The binder covers a mostly acidic patch of ADP-ribose pyrophosphatase from Pseudomonadota. A helix crosses the patch, exposing a leucine among charged side chains, and loops rich in glutamate and aspartate lie alongside it. The binder is a nanobody, and each mutant is made from the best design so far, called the baseline. All structures and binding effects here are computed predictions, not measurements.

Target sequence: MVKQYDILKKEVAFQGYFRINRYHLKFELYEGGWSKPIVREVFERGVAAAVLLYDPERDQVVLIEQFRVGALGDQRSPWLLEIVAGIIEEGETPADVAKRETLEEAGLPVKKLMPITKYWVSPGGCTETVDLFCAIVDASDAGGVHGLDDEAEDINVVPMAAEEAFKKVRCGEICNAPTIIALQWLELNKELVTL

Starting nanobody: QVQLVESGGGMVQPGGSLRLSCAASGFTFSSYFMSWVRRAPGKGPEWVSVINPNGKLASYADSVEGRFTISRDNAKNTLYLQMNSLKPEDTALYYCARSSKPPGKPYDYWGQGTQVTVSS

Predicted complex (target, then binder):
């Protein structure tokens, strides 16, 4: 049975580069009836695509490394090993972004693209979703520094044996959600990726 | 002052071919990824293709792969789109766009567009 909700009011709580909206709402309770009106602050984020790059002939993944201001509070380095990602803009499908960002961030064309899943990043307070893919690439020419200079982007391209990447997930060295999910998917499903 | 000027559009019958050009000025053309984007009647923009700065690598939307070829001549500051086996659904206003990076828009500069019409 689909439960209902009612948005009573939505207002801007903060607008800088990011936007936080304040939702006034109520929703149906499991034992029946409605909640009292509640207020929640919600971090408005877009829709992103993220792409694990895999070379089955070399059994290598191609990760990227970049500085993340959100990781400053950790004892570990704020230069995180990640998969390629980008925000989906008007006029783009998730697959378009996966192909475009792979070329722009990693310098590699996508040979084949497979969907993994779509997921909410942090639905308790954030609207962001991620469409997650695995892309077949040729890792033989992977490496170097990429990104757009006028955007203050500095992206290091890091080819790595797939098994090494899996170990980094298991030991906690890789610690961002889209990268963890994609690598765990690959470890479980590597035989499906054979073409 | 970045400027992108598309040309080469026109009317063509289904199955025909057309070559679009985009003249770039006001920036170091050879340092940027460049894209073609199209807008069909009644629809929003649709990404078509992207090419890397040295012109050796490109990617295409599924709808045009195998039929369209993006290329660039960095000595002439010109981007190209060769369109073969054209279909009525390729009818659109075609834009040349310079890539930018998130957060923000994927393209920071656009041309005026050139109309391609595929009809009997």
């Amino acid at each position: 049975m689909v439960k209902q909700y009612d948005i009573l009011k939505k207002e801007v709580a903060f607008q800088g580069y990011f936007r936080i909206n304040r939702y006034h709402l109520k929703f149906e309770l499991y034992e029946g009836g409605w909640s009292k009106p509640i207020v929640r602050e919600v971090f408005e984020r877009g829709v992103a695509a993220a792409v694990l790059l895999y070379d089955p002939e070399r059994d290598q993944v191609v990760l990227i490394e970049q500085f993340r201001v959100g990781a400053l509070g950790d004892q570990r380095s704020p230069w995180l090993l990640e998969i390629v990602a980008g925000i989906i803009e008007e006029g783009e499908t998730p697959a378009d972004v996966a192909k475009r960002e792979t070329l722009e961030e990693a310098g590699l064309p996508v040979k084949k693209l497979m969907p993994i899943t779509k997921y909410w990043v942090s639905p308790g307070g954030c609207t962001e979703t991620v469409d997650l893919f695995c892309a077949i690439v040729d890792a033989s020419d992977a490496g170097g520094v990429h990104g757009l200079d006028d955007e203050a982007e500095d992206i290091n391209v890091v080819p790595m044996a797939a098994e090494e990447a899996f170990k980094k997930v298991r030991c906690g060295e890789i610690c961002n959600a889209p990268t963890i999910i994609a690598l765990q998917w690959l470890e479980l499903n590597k035989e499906l990726v054979t073409l | 002052q970045v400027q992108l000027v598309e040309s080469g559009g026109g009317m063509v019958q289904p199955g025909g071919s057309l070559r679009l050009s985009c003249a770039a000025s006001g920036f170091t053309f050879s340092s940027y990824f460049m894209s073609w984007v199209r807008r069909a009647p009644g629809k929003g923009p649709e990404w078509v293709s992207v090419i890397n700065p040295n012109g050796k690598l490109a990617s295409y939307a599924d709808s045009v792969e195998g039929r369209f070829t993006i290329s660039r001549d960095n000595a002439k500051n010109t981007l190209y789109l060769q369109m073969n086996s054209l279909k009525p659904e390729d009818t659109a206003l075609y834009y040349c766009a310079r890539s930018s990076k998130p957060p923000g828009k994927p393209y920071d500069y656009w041309g005026q567009g050139t109309q391609v019409t595929v009809s009997s």

Residues are numbered sequentially along each chain, not by an antibody scheme, and edits are always in the binder.

## Mutant 1

What does F33Y/V50D/D108K do? In CDR1, F33 rests against target L103 and E104. V50 in CDR2 meets target R100, and D108 in CDR3 sits near the target's similarly charged D150 and E151.

Result: The trio is predicted to be strongly deleterious. No reliable binding pose emerges, so contacts cannot show which edit is responsible.

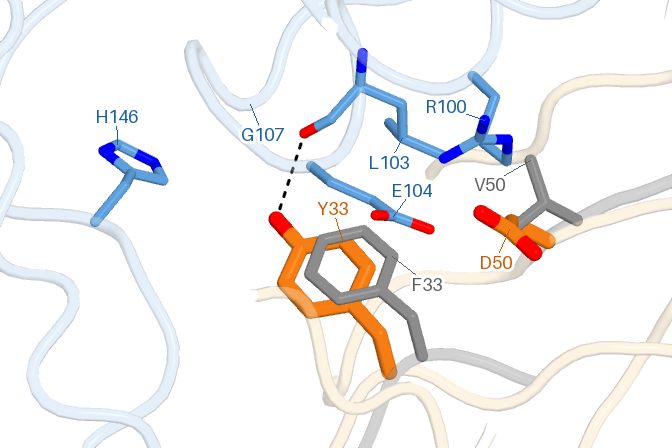
F33Y and V50D near target R100, L103 and E104, with old side chains gray, new ones orange and target residues blue. Throughout, dashed lines are the polar contacts of just the one model drawn; the discussion ignores those that don't recur across predictions.

## Mutant 2

How does F33Y/K101P/P106D fare? Besides F33 on the helix, it replaces K101, which forms salt bridges with target E101 and E105, and P106, which lies against target E89.

Result: These edits are predicted to be harmful, and the binder's placement becomes uncertain. Losing a positive charge beside so many glutamates may contribute.

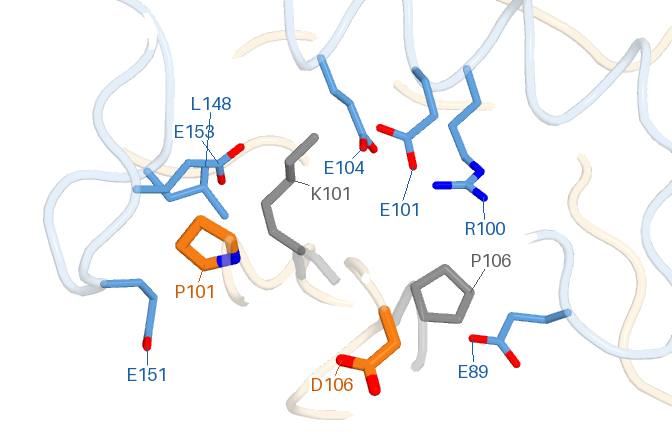
K101P and P106D with target E89, E101 and E153.

## Mutant 3

What about A58F/S59L/S99N? A58 and S59 both graze target L103 and P109, while S99 hydrogen-bonds to target E104.

Result: The prediction is a very harmful change, with no convincing pose. Larger side chains could crowd the helix, or asparagine could disrupt the serine's hydrogen bond.

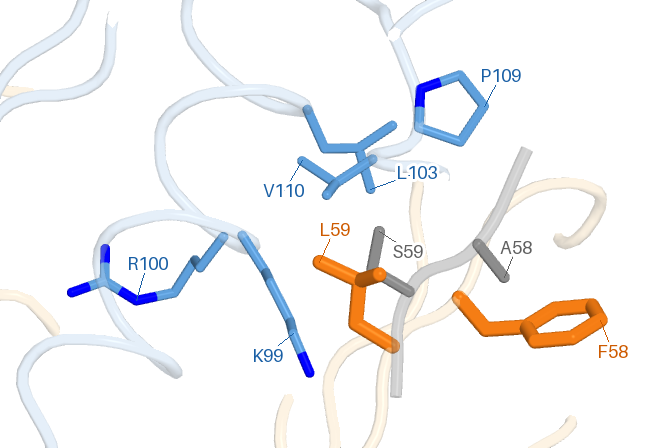
S59L and A58F beside target K99, L103 and P109.

## Mutant 4

What follows from F33S/P102H? F33 covers target L103 and E104, whereas P102 only brushes target E153.

Result: The pair is predicted to be deleterious. The complex cannot be modelled with confidence, though serine would presumably cover much less of the helix than phenylalanine.

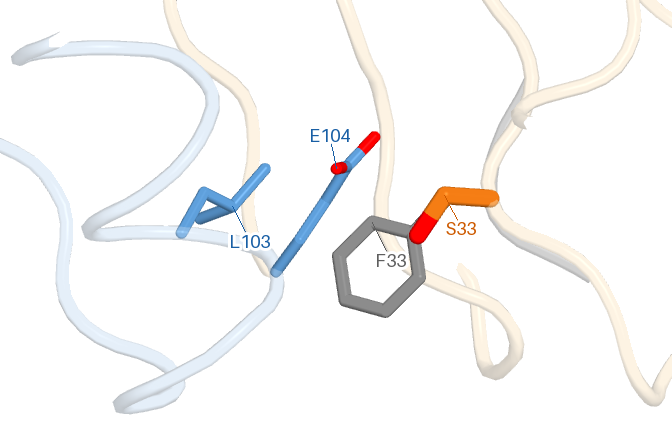
F33S next to target L103 and E104.

## Mutant 5

Does F33K/K101D help or hurt? It puts a charge where F33 meets target L103, and reverses that of K101, the partner of target E101 and E105.

Result: It is predicted to be highly deleterious, leaving no dependable pose. Aspartate would probably be repelled by the glutamates, although the lost ring may matter too.

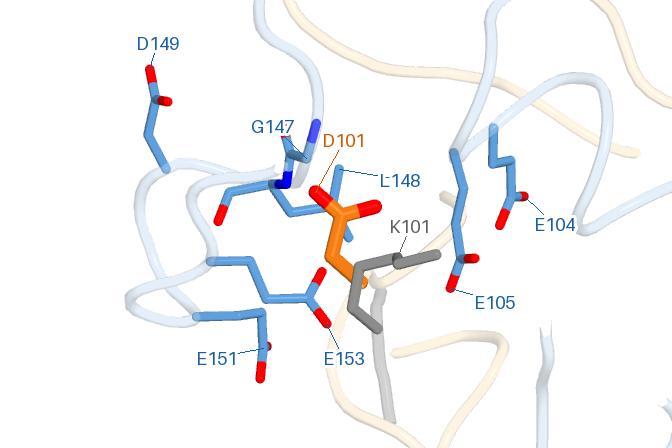
K101D laid onto the baseline pose, near target E105, E151 and E153.

## Mutant 6

What happens with S59F/P106W? S59 lightly touches target K99, L103, P109 and V110, and P106 leans on target E89.

Result: Together the two aromatics are predicted to be very harmful. No clear pose is found, and lack of room at either position is one possible cause.

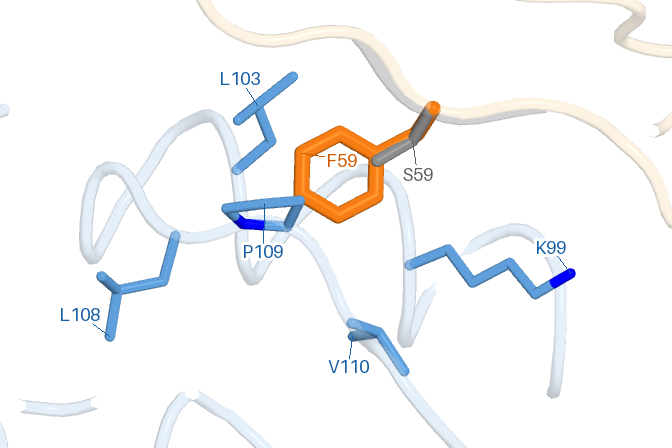
S59F overlaid on the baseline pose, among target K99, L103 and P109.

## Mutant 7

How does F33L/P102H/K105R compare? F33 contacts target L103 and E104, while P102 and K105 just reach target E153 and E89, respectively.

Result: This set is predicted to be harmful. L33 keeps target E104 but loses L103, and neither H102 nor R105 holds a contact. Binder D62 gains a backbone hydrogen bond to the like-charged target D96, but binder K101 loses its salt bridges and P103 its packing against target Y17. Every replacement of F33 has fared poorly, suggesting that phenylalanine fits here, though none was made alone.

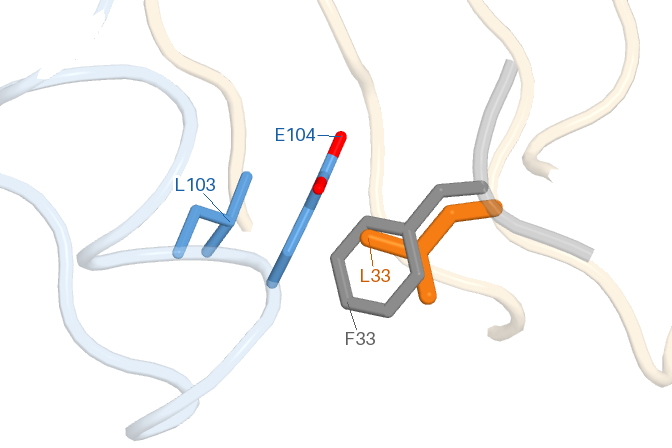
F33L against target L103 and E104.

## Mutant 8

What is the effect of K101R/G104N? K101 pairs with target E101 and E105, and G104 skims target Y17 and E89.

Result: The pair is predicted to be beneficial and becomes the baseline. R101 forms a salt bridge with target E153 and a hydrogen bond to the backbone of target E104, while binder N104 has no lasting contact. Arginine's reach and multiple hydrogen-bond donors may suit this acidic area, but the two edits cannot be separated.

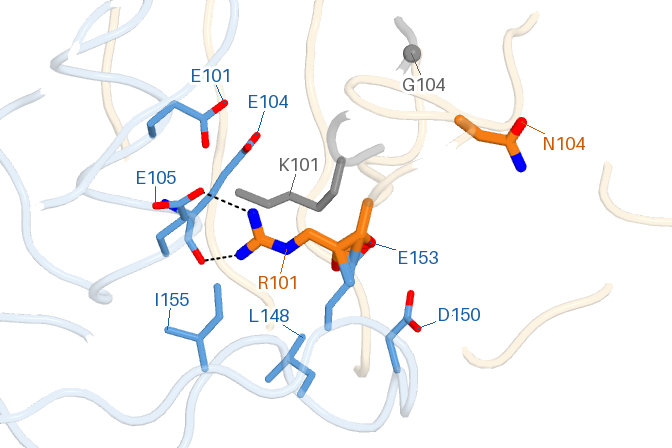
K101R and G104N with target E101, E104, E105 and E153.

## Mutant 9

Where does N54D/L57Y/N104H lead? L57 sits on target L103 and P109; neither N54 nor N104 consistently touches the target.

Result: The combination is predicted to be helpful, and all three edits carry forward. Y57 keeps the leucine's contacts and adds a hydrogen bond to target D141, a plausible source of the gain. D54 and H104 find no regular partner, while binder D62 picks up a backbone hydrogen bond to target D96 despite their shared charge.

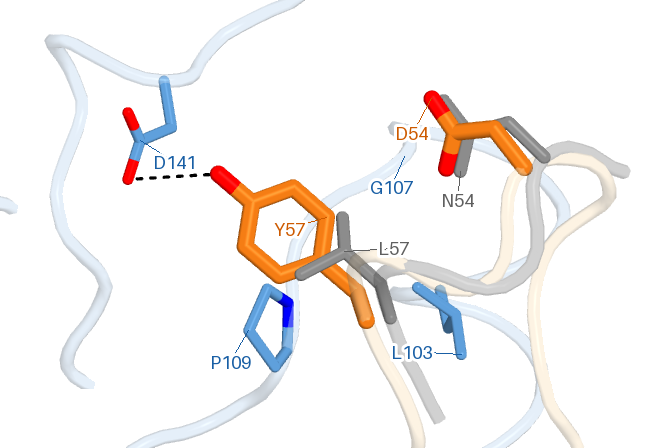
L57Y and N54D with target L103, P109 and D141.

## Mutant 10

What does Y57R/P103N change? Y57 spans target L103, P109 and D141, and binder P103 now only grazes target Y17.

Result: A deleterious effect is predicted. R57 forms a salt bridge with target D141 and hydrogen-bonds to the backbone of target G107, while N103 brushes several glutamates. These polar contacts may not repay the loss of the tyrosine ring or the proline's rigidity.

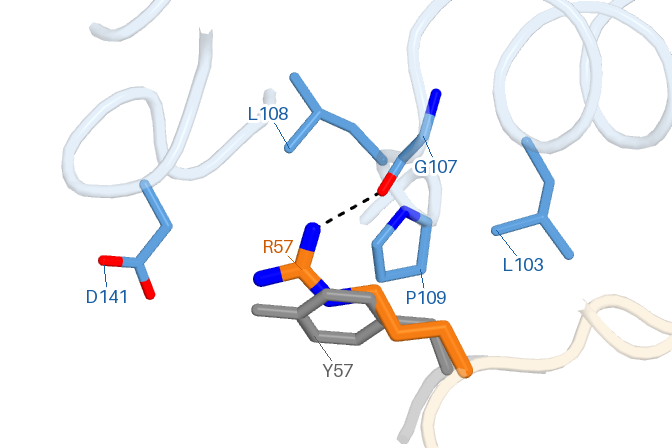
Y57R near target L103, G107, P109 and D141.

## Mutant 11

How does the interface take Y57H/S59W? Y57 lies on target L103 and P109 and bonds to target D141, with S59 at the edge of the same nonpolar patch.

Result: The edits are predicted to be severely harmful, and no trustworthy pose remains. Tryptophan may be too large, as with the earlier replacements of S59.

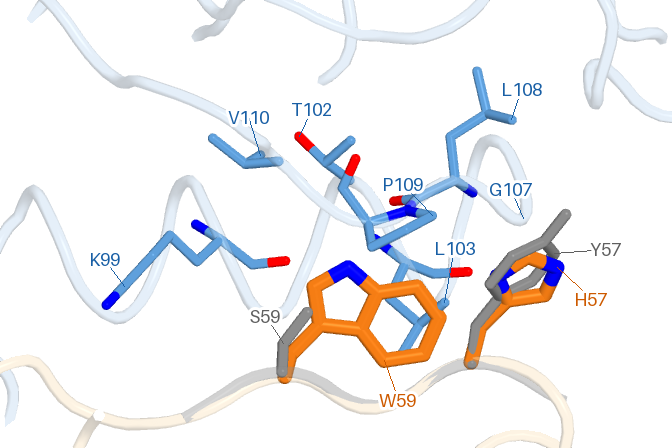
S59W and Y57H placed on the baseline pose, by target K99, L103 and P109.

## Mutant 12

What comes of N52F/S59Y/Y107V? All three old residues make glancing contacts: N52 with target L103, S59 with target K99, L103 and P109, and Y107 with target E92 and R100.

Result: This mutant is predicted to be strongly deleterious, with its pose unresolved. Each mutant that enlarges S59 has lost heavily, hinting at a tight space, although other edits always came along.

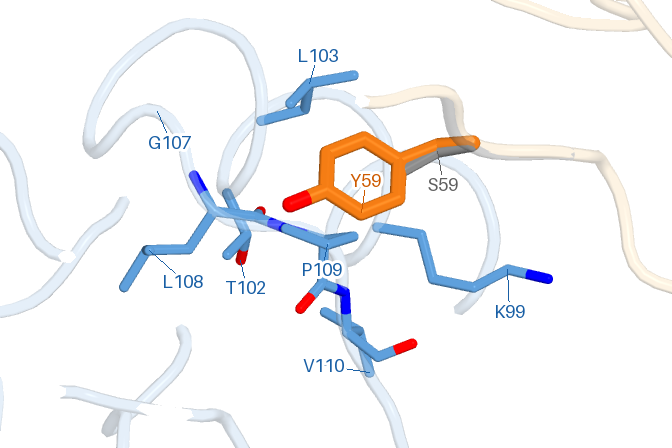
S59Y superimposed on the baseline pose, near target K99, L103 and P109.

## Mutant 13

What if two CDR3 prolines become lysines, in P103K/P106K? P103 is in faint contact with target Y17, and P106 rests on target E89.

Result: The change is predicted to be beneficial, so both lysines join the baseline. K106 retains target E89, forms a salt bridge with target E92 and lies against the like-charged target R100. K103 only skirts target E153. The new bridge and the extra positive charge over an acidic surface probably outweigh the repulsion.

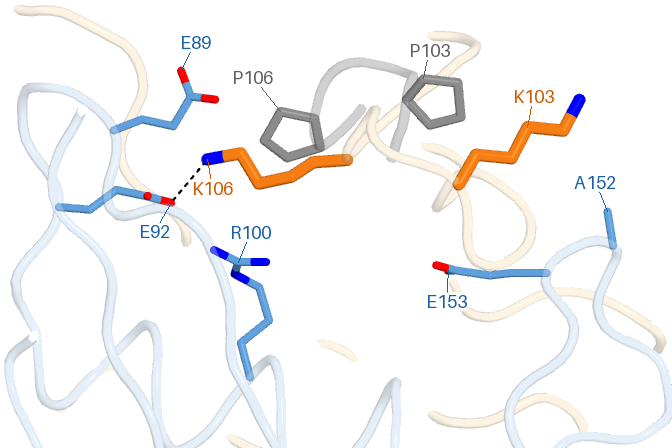
P106K and P103K with target E89, E92, R100 and E153.

## Mutant 14

How does D54N/K106I perform? D54 has no stable target contact, while K106 touches target E89 and R100 and pairs with target E92.

Result: It is predicted to be harmful. I106 preserves the packing but cannot form the salt bridge, and N54 still lacks a partner. That points to the charge at 106, without excluding an effect at 54.

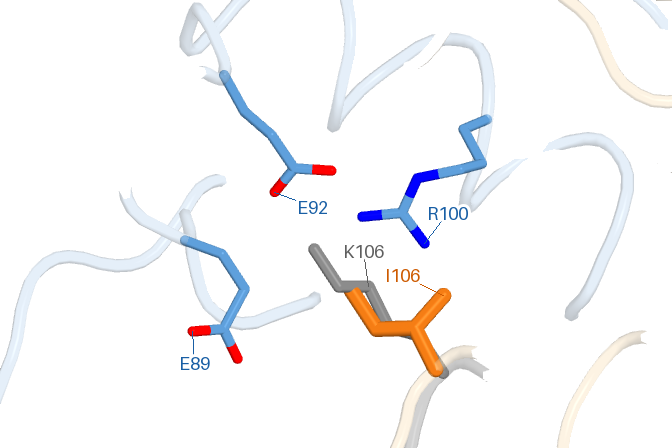
K106I beside target E89, E92 and R100.

## Mutant 15

What do the acids of S99E/P102D bring? S99 hydrogen-bonds to target E104, and P102 now nestles against target E151 and E153.

Result: They are predicted to be highly deleterious. E99 trades the hydrogen bond for a like-charge contact with target E104, and D102 loses the proline's packing. Repulsion is the likely cause, even though binder K103 gains a salt bridge with target E153 and Y57 regains target L103.

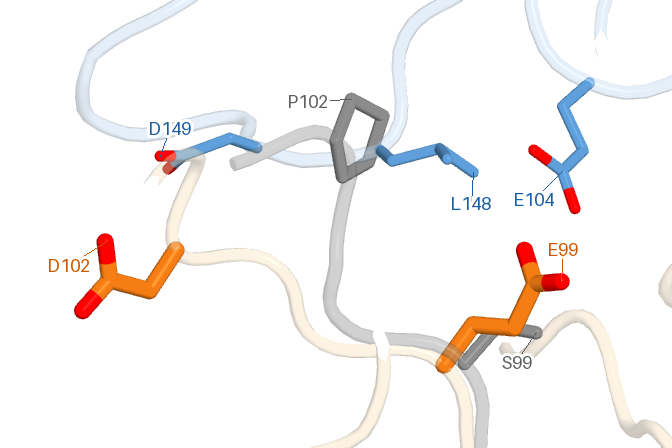
P102D and S99E near target E104, L148 and D149, with the old binder laid onto the new pose.

## Mutant 16

How does V50R/R101F/K106R turn out? In this baseline, V50 contacts target E104, R101 only brushes the target loop from D150 to E153, and K106 pairs with target E92.

Result: A very harmful effect is predicted, with no credible pose to explain it. Arginine may not fit at 50, and phenylalanine removes a charge facing the acidic loop.

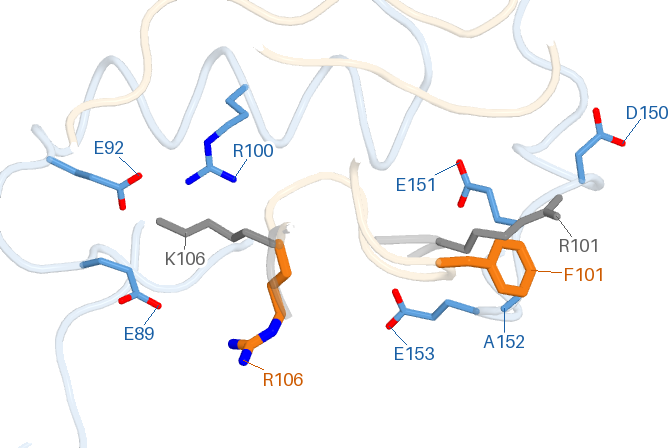
R101F and K106R set onto the baseline pose, with target E89, E92, E151 and E153.

## Mutant 17

What does D54N/Y57R do? D54 makes no persistent contact, and Y57 lies against target P109 and D141.

Result: The pair is predicted to be deleterious. R57 touches target L103, P109 and D141 and hydrogen-bonds to the backbone of target G107, while N54 stays unengaged. These contacts do not explain the loss.

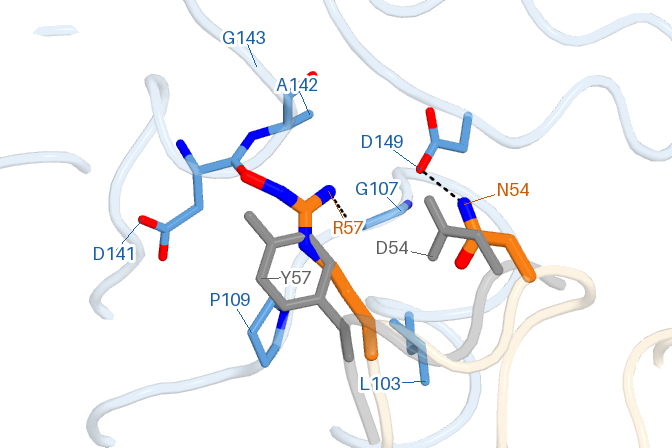
Y57R and D54N with target L103, G107, P109 and D141.

## The best design

Mutant 13 is the overall best. It carries N54D/L57Y/K101R/P103K/G104H/P106K and is predicted to be far better than the starting nanobody, with a confidently modelled interface.

Final sequence: QVQLVESGGGMVQPGGSLRLSCAASGFTFSSYFMSWVRRAPGKGPEWVSVINPDGKYASYADSVEGRFTISRDNAKNTLYLQMNSLKPEDTALYYCARSSRPKHKKYDYWGQGTQVTVSS

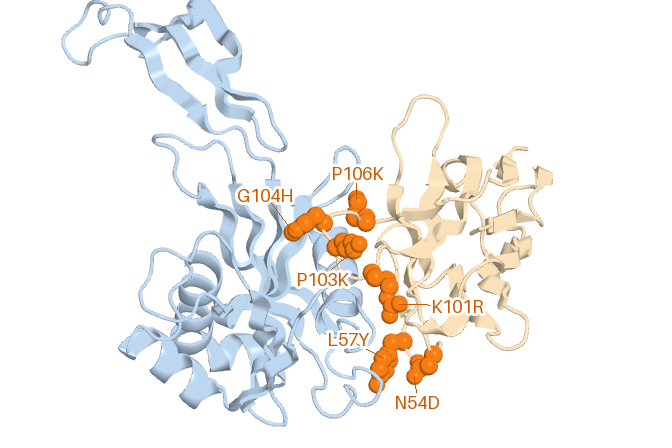
The final complex, with the target pale blue, the binder pale orange and side chains that differ from the start as orange spheres.

## What this target wants

On the helix, the predictions favor keeping phenylalanine at binder position 33 over target L103 and E104, with compact V50 and hydrogen-bonding S99 also meeting E104. The framework contributes too, though no edit tests it: W47 lies on target D96 and R100, Y60 makes a backbone hydrogen bond to target K99, and D62 and E65 form salt bridges with that lysine.

Around the helix, they favor tyrosine at 57, against target P109 and D141, and a positively charged CDR3. Lysine at 106 reaches target E92, while R101 and K103 sit loosely by the acidic loop that binder P102 rests on.

The predictions disfavor acids at binder positions 99, 101, 102 and 106, bulky residues at 59, charges at 50, and arginine or histidine in place of Y57. Because every mutant combines edits, these preferences are inferences, firmest where a pattern repeats, as at 33 and 59.